The target was a DUF695 domain-containing protein from an unclassified Dyadobacter.

Target sequence: MQSEFYPFQADDTRLYFDFLSVSPEKTIRKAVIFTPLSARKMFNLALVDVRPDGSVCDKTISNNGDFEKIMATVFQCVARFFEYYPWAQVYLQANTPARNRLYRIIISKELSQIKKYYEIYGTNDSVTEPFEVEKEYHHYIIKFKRI

Starting nanobody (VHH), numbered sequentially along the chain: QVQLVESGGGPVEAGGSLRLSCAASGRNPYLYNLAWFRQAPGKEREFLSVLAFFGRLLSIADSVKGRFTMSRDPAKITVYLQMNGLKPEDTAVYYCAARSIYQSGDLRSESSYADWGQGTQVTVSS

Folding the sequences together gives this model.
């Protein structure tokens, strides 16, 4: 059974996705942004809050009952990204230690589903290896499984 | 930093229409909110509209609301200003401007925008 996710919109390039995170107290516009990096075929994935003036913040920690729903939404955005860019690699790095722990927890929880279609790696000290549930990493790399 | 090139200006008769284009290029042009400003001879630069990097209109000046429409090419990093019902007072140099999506502040202030195009002239005759 797949985790519940928010409805989201994608732009025609599939490099920008947004959705509304809703709680009893407020609604926050979230965006998933893929930007090319100088490393070959690598895109950065940023999960950000979108402010009313169109500016973004990537240091906000969702506190709650909806972080799993947010991350399920991010995984759907990643799936739509790879429909357009199956050759690409996705780089994911949290800007805070708290967000990094949340990413590790969610990736660990969903690992069997992720591995059906993707390869996922963790990197420490310039050493990249397949993701291991009990290990902490500085950043993560996701690739679509081809062939 | 982003490089901006405007095009589509020119002479037009009152009541007519023009479509201006602003092509954005450079490193990560998706990381900018894009705006249109104009400057009539002898006047200060006037804010017209700003589109979020994801294509939604964030703000538009009351003076052009209902006549001007800002949009984005879904397949390219190009924004447009569709101008309808043009009047002689719309005669100006039209500028495209960019601000980083990480920068906050007054959307209507020209000082919030770090990158500017060279401008394109629109001349509306009576």
């Amino acid at each position: 059974m797949q985790s519940e996710f928010y409805p989201f919109q994608a732009d025609d390039t599939r490099l920008y996705f947004d959705f509304l995170s809703v709680s009893p107290e407020k609604t926050i516009r979230k965006a998933v942004i893929f930007t090319p990096l100088s490393a070959r075929k690598m895109f950065n994935l940023a999960l950000v809050d979108v402010r009313p003036d169109g500016s973004v913040c990537d240091k906000t920690i969702s506190n709650n009952g909806d972080f799993e729903k947010i991350m399920a939404t991010v995984f759907q955005c990643v799936a739509r990204f790879f429909e357009y860019y199956p050759w690409a690699q996705v780089y994911l790095q949290a800007n805070t230690p708290a967000r990094n722990r949340l990413y590790r927890i969610i990736i660990s929880k969903e690992l069997s589903q992720i591995k059906k279609y993707y390869e996922i790696y963790g990197t420490n000290d310039s050493v990249t290896e397949p993701f291991e549930v009990e290990k902490e990493y500085h950043h993560y790399i996701i690739k679509f499984k081809r062939i | 930093q982003v490089q901006l090139v405007e095009s589509g200006g020119g002479p037009v008769e009152a009541g007519g229409s023009l479509r201006l284009s602003c092509a954005a290029s450079g490193r990560n042009p998706y990381l900018y909110n894009l705006a249109w400003f104009r400057q009539a001879p002898g006047k200060e630069r006037e804010f017209l509209s700003v589109l979020a990097f994801f294509g939604r209109l964030l703000s538009i000046a009351d003076s052009v609301k209902g006549r001007f429409t800002m949009s984005r090419d879904p397949a390219k990093i190009t924004v447009y200003l569709q101008m309808n019902g043009l009047k002689p007072e719309d005669t100006a140099v039209y500028y495209c401007a960019a601000r980083s999506i990480y920068q906050s502040g007054d959307l209507r202030s020209e000082s919030s925008y770090a990158d500017w195009g060279q401008g394109t002239q629109v001349t509306v005759s009576s």

All structures and binding outcomes here were computed, and none was checked by experiment.

Trial 1 changed the binder's Phe54 to Trp in CDR2, and Ile101 to Asp and Tyr102 to Leu in CDR3. Phe54 had rested on target Tyr16 and Val50, while Ile101 and Tyr102 lay against target Val56, with which Ile101 also shared a backbone hydrogen bond. When these mutations were introduced into the starting design, predicted binding was weakened, and the start remained the reference. No reliable pose emerged. A carboxylate beside a nonpolar valine was plausibly costly, but the mutations could not be separated.

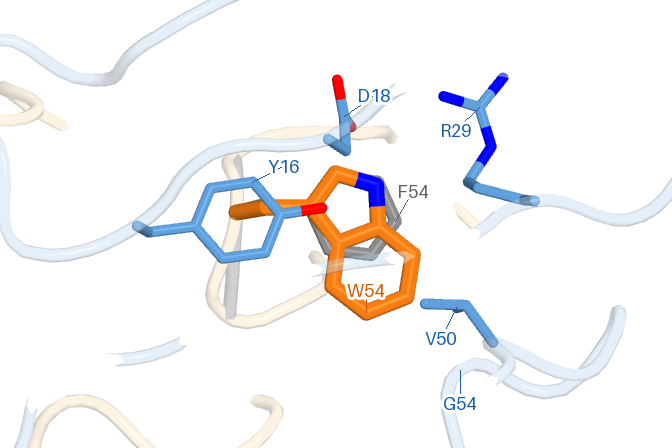
Phe54 to Trp, laid onto the earlier pose near target Tyr16, Arg29 and Val50, with the old side chain gray, the new one orange and target residues blue. Here and below, any dashes link polar atoms that lie close in one sampled model; the description keeps to bonds found in a majority of the models.

Trial 2 changed Tyr30 to Arg in CDR1, where the tyrosine had touched target Leu15. The predicted effect on affinity was highly beneficial, and the variant became the reference. Arg30 lay against target Thr13 and Tyr16. Elsewhere, binder Arg99 gained a hydrogen bond to the backbone of target Asp53, and binder Pro74 left target Asp12. A long, positive side chain may have suited this acidic target loop, which also held Asp11.

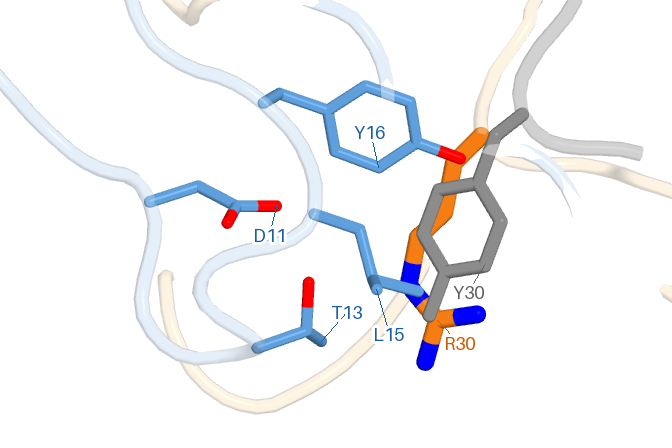
Tyr30 to Arg, with target Asp11, Thr13, Leu15 and Tyr16.

Trial 3 changed Arg99 to Tyr in CDR3. The arginine had formed a salt bridge and a hydrogen bond with target Asp53. Computed affinity following this mutation turned out much lower, and it was dropped. Tyr99 only grazed Asp53, the pose shifted, and binder Leu58 lost contact with target Gly54. The shift suggested that a rigid ring was hard to accommodate here, so the lost salt bridge was not necessarily the cause.

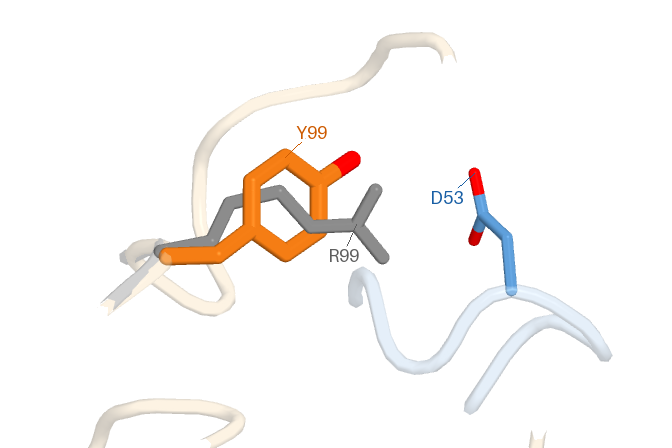
Arg99 to Tyr, with target Asp53.

Trial 4 changed Leu107 to Gly, removing a CDR3 side chain that had leaned on target Asp53. Relative to the reference, the mutation did not appreciably alter the predicted association, and Leu107 was retained. Gly107 made no persistent contact. Binder Asn33 also stopped packing against target Gly54, and Arg99 lost its hydrogen bond to Asp53. A leucine against a charged side chain had probably contributed little.

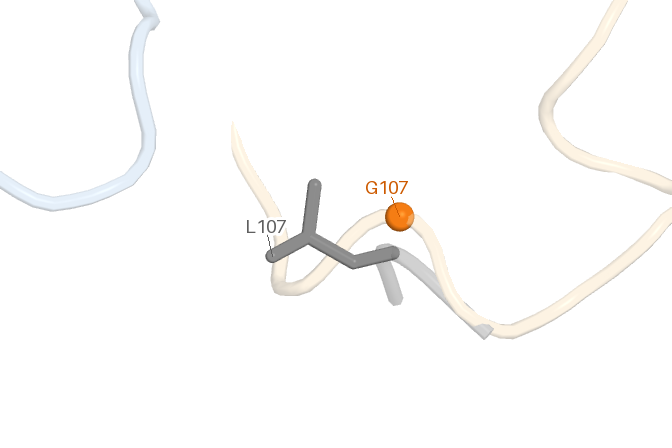
Leu107 to Gly, with the old binder laid onto the new pose and no target residue close enough to draw.

Trial 5 changed Ile101 to His, Tyr102 to Phe and Leu107 to Tyr. The first two had covered target Val56, and the third had touched target Asp53. The binder bearing these mutations was predicted to underperform the reference by a wide margin and was discarded. It could not be placed with confidence. A polar ring at 101 may have matched the valine poorly, although this trial could not assign the loss.

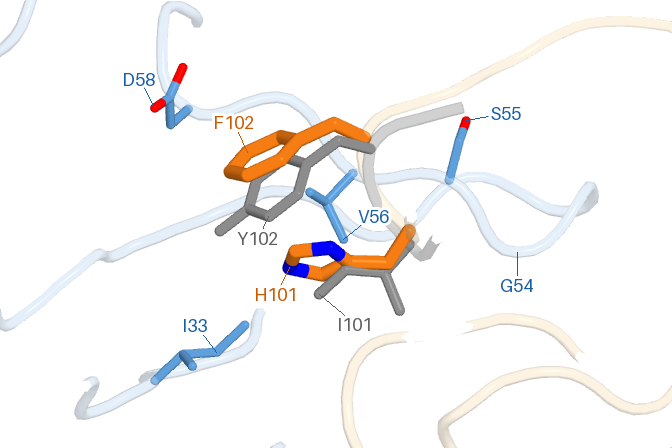
Ile101 to His and Tyr102 to Phe, with target Ile33, Val56 and Asp58.

Trial 6 changed Leu58 to Val in CDR2, where the leucine had rested on target Gly54. When valine was introduced into the reference, predicted binding was greatly weakened, so leucine stayed. No dependable pose was found. The shorter, beta-branched side chain may have failed to reach the target or disturbed CDR2, but so modest a contact did not explain the size of the loss.

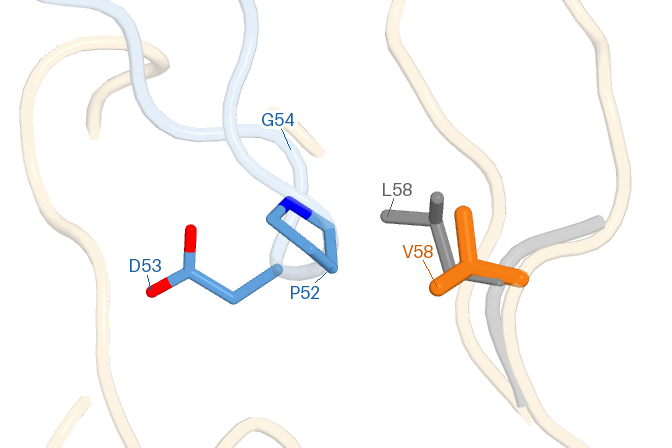
Leu58 to Val, laid onto the earlier pose beside target Pro52, Asp53 and Gly54.

Trial 7 changed Phe53 to Leu in CDR2. The ring had lain against target Val56. The expected effect on affinity was detrimental, and the mutation was not kept. Leu53 had no stable contact, and binder Asn33 lost both its packing and its hydrogen bond with target Gly54. Binder Phe54 moved from target Arg29 to Asp11, while binder Arg56 came against Arg29. The larger aromatic side chain had probably filled this nonpolar site and held its neighbours in place.

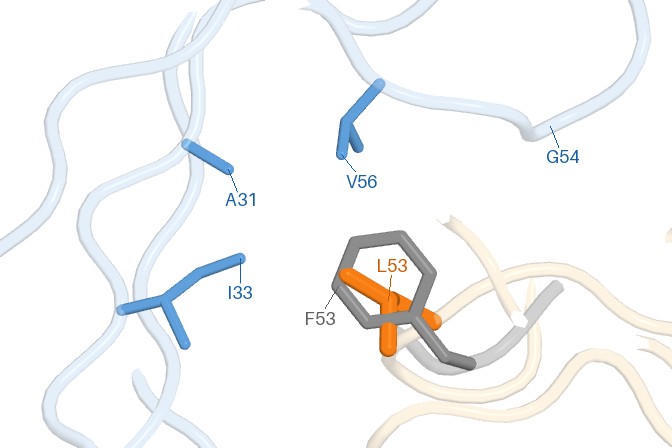
Phe53 to Leu, with target Ala31, Ile33, Gly54 and Val56.

Trial 8 changed Arg56 to Tyr in CDR2 and Ser104 to Ile in CDR3. Arg56 had sat near the similarly charged target Arg29, and Ser104 had just brushed target Arg51, Asp53 and Ser55. Predicted affinity following these mutations turned out far lower, and neither was adopted. The model gave no trustworthy pose. Any relief of charge repulsion was apparently outweighed, perhaps by the ring at 56 or by a larger nonpolar group facing polar residues at 104.

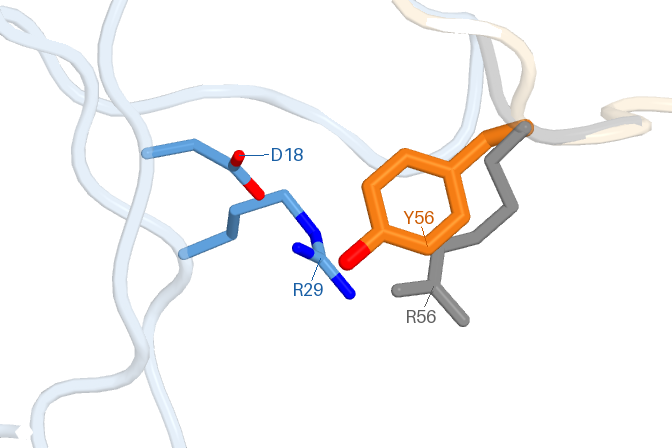
Arg56 to Tyr, laid onto the earlier pose near target Asp18 and Arg29.

Trial 9 changed Leu34 to Met in CDR1, Phe54 to Tyr in CDR2 and Ser100 to Asn in CDR3. Only Phe54 had consistently touched the target, at Arg29 and Val50. Relative to the reference, the mutations strengthened the predicted association, and all three were carried forward. Tyr54 lay on target Tyr16 and Val50, while Met34 and Asn100 made no lasting contact. Binder Asn28 gained contact with target Thr35, and Leu58 drew back from target Gly54. Tyrosine may have suited this partly polar surface, but indirect effects of the other mutations were equally possible.

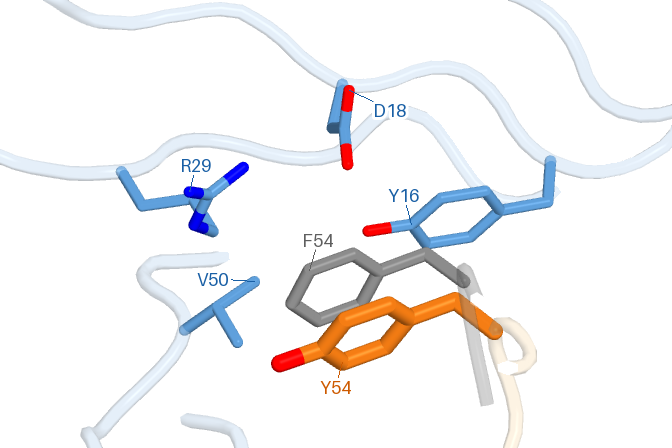
Phe54 to Tyr, with target Tyr16, Asp18, Arg29 and Val50.

Trial 10 changed Arg56 to Tyr and Leu58 to Val. Arg56 had remained near target Arg29, whereas Leu58 by then only skimmed target Pro52, Asp53 and Gly54. The binder bearing this pair was predicted to fall far short of the reference and was set aside. Its pose was unresolved. Val58 alone had been damaging in trial 6, so the result said little about Tyr56.

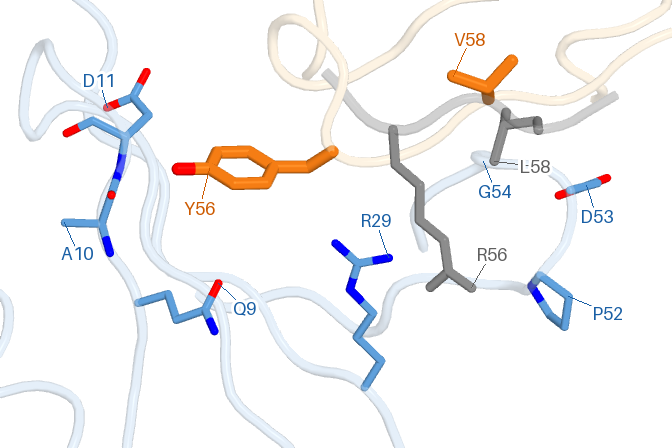
Arg56 to Tyr and Leu58 to Val, with target Asp11, Arg29, Asp53 and Gly54.

Trial 11 changed Arg99 to Tyr, Ile101 to Arg and Gly105 to Pro. Arg99 had paired with target Asp53, Gly105 had lightly touched it, and Ile101 had engaged target Val56. When these mutations were introduced, modelled binding was sharply weakened, and the reference stood. No credible pose was obtained. Tyr99 had already fared badly alone, and a charge beside Val56 or a proline constraining CDR3 could have added to the loss.

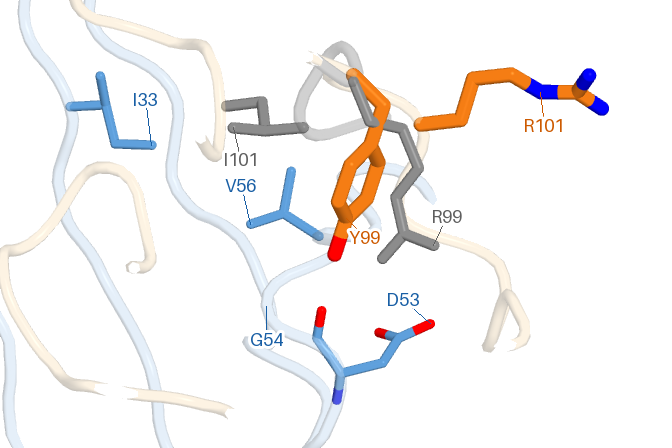
Ile101 to Arg and Arg99 to Tyr, laid onto the earlier pose near target Ile33, Asp53 and Val56.

Trial 12 changed Arg56 to Thr and Arg99 to Lys. The former had been close to target Arg29, and the latter had held its salt bridge and hydrogen bond with target Asp53. The predicted effect on affinity was beneficial, and this variant became the reference. Neither new residue kept a regular target contact, but binder Tyr54 now also lay against Arg29. Removing repulsion at 56 with a small neutral residue was a plausible explanation, although neither mutation was tried alone. The salt bridge from 99 was evidently dispensable in this setting.

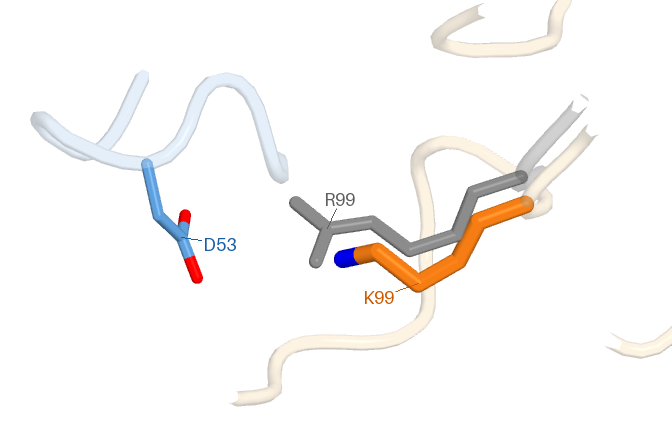
Arg99 to Lys, with target Asp53.

Trial 13 changed Leu107 to Pro, at the contact with target Asp53. Computed affinity following the mutation turned out essentially unchanged, and leucine was kept. Pro107 touched the same aspartate. Together with the glycine result, this suggested that the position needed no particular side chain.

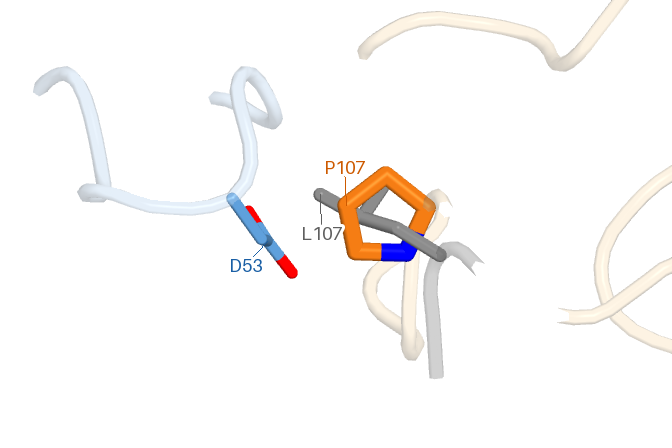
Leu107 to Pro, with target Asp53.

Trial 14 changed Arg30 to Leu, Phe53 to Leu and Ile101 to Phe. In the reference, Arg30 had formed a salt bridge with target Asp11 and touched Leu15. Phe53 had covered target Tyr16, Ile33 and Val56, and Ile101 had also engaged Val56. Relative to the reference, the mutations greatly weakened the predicted association and were rejected. The binder had no well-defined pose. Losing the charge pair while reshaping the nonpolar contacts probably cost too much, although only Leu53 had been tried separately.

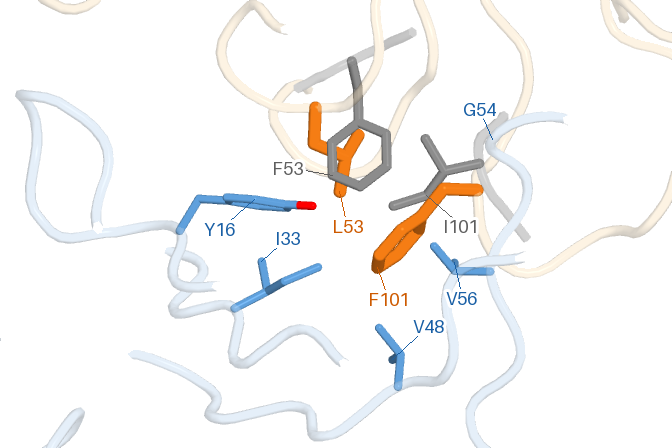
Ile101 to Phe and Phe53 to Leu, with target Tyr16, Ile33, Val48 and Val56.

Trial 15 changed Ile101 to His alone, at the side-chain contact and backbone hydrogen bond with target Val56. The binder bearing histidine was predicted to perform far worse than the reference, so isoleucine remained. His101 preserved both interactions, and binder Tyr54 and Leu58 gained contact with target Gly54. However, Arg30 lost its salt bridge to target Asp11, and Asn28 left target Thr35. The ring may have seated the binder differently, pulling CDR1 away despite intact local contacts.

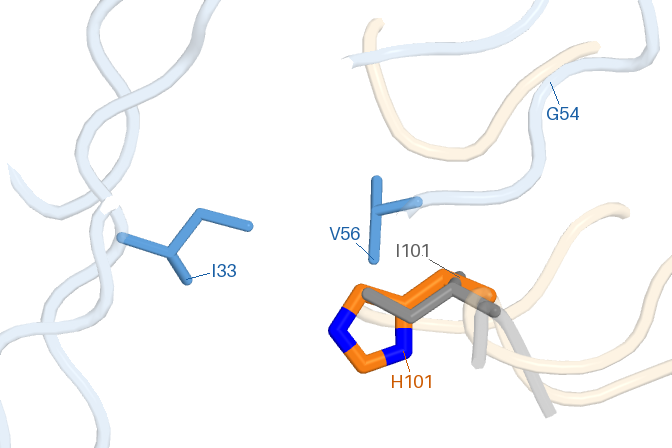
Ile101 to His, with target Ile33, Gly54 and Val56.

The best design overall came from trial 12. It carried Tyr30 to Arg, Leu34 to Met, Phe54 to Tyr, Arg56 to Thr, Arg99 to Lys and Ser100 to Asn. Its interface was modelled with confidence, and it was predicted to bind far better than the start.

Final sequence: QVQLVESGGGPVEAGGSLRLSCAASGRNPRLYNMAWFRQAPGKEREFLSVLAFYGTLLSIADSVKGRFTMSRDPAKITVYLQMNGLKPEDTAVYYCAAKNIYQSGDLRSESSYADWGQGTQVTVSS

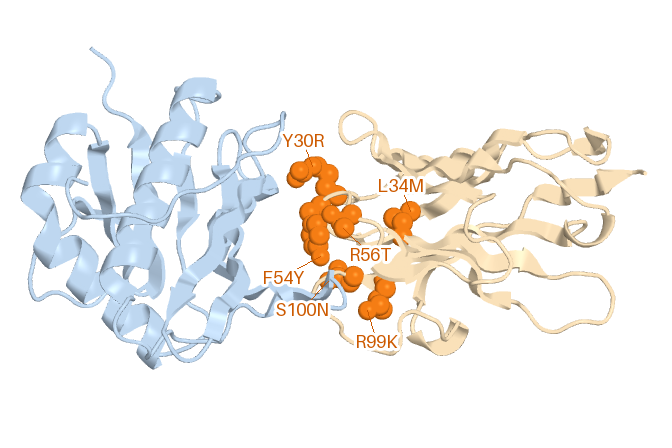
The final complex, with the target pale blue, the binder pale orange and side chains differing from the start as orange spheres.

The predictions favored nonpolar coverage of the target's strands, with aromatic Phe53 on Tyr16, Ile33 and Val56, aromatic Tyr54 on Tyr16, Arg29 and Val50, and aliphatic Ile101 on Val56, supported by Tyr102. Hydrogen bonds from binder Asn33, Ile101 and Gly105 to target Gly54, Val56 and Asp53, respectively, accompanied this packing. A positive arginine at binder position 30, near target Asp11, gave the clearest single gain. A small neutral residue at 56 appeared preferable near target Arg29, though it was tried only alongside Lys99, and position 107 tolerated glycine or proline.

The mutations to avoid, each unfavorable on its own in the predictions, were Phe53 to Leu, Leu58 to Val, Arg99 to Tyr and Ile101 to His. Every variant that replaced Ile101 or put tyrosine at 56 also fared worse, although most carried other mutations as well.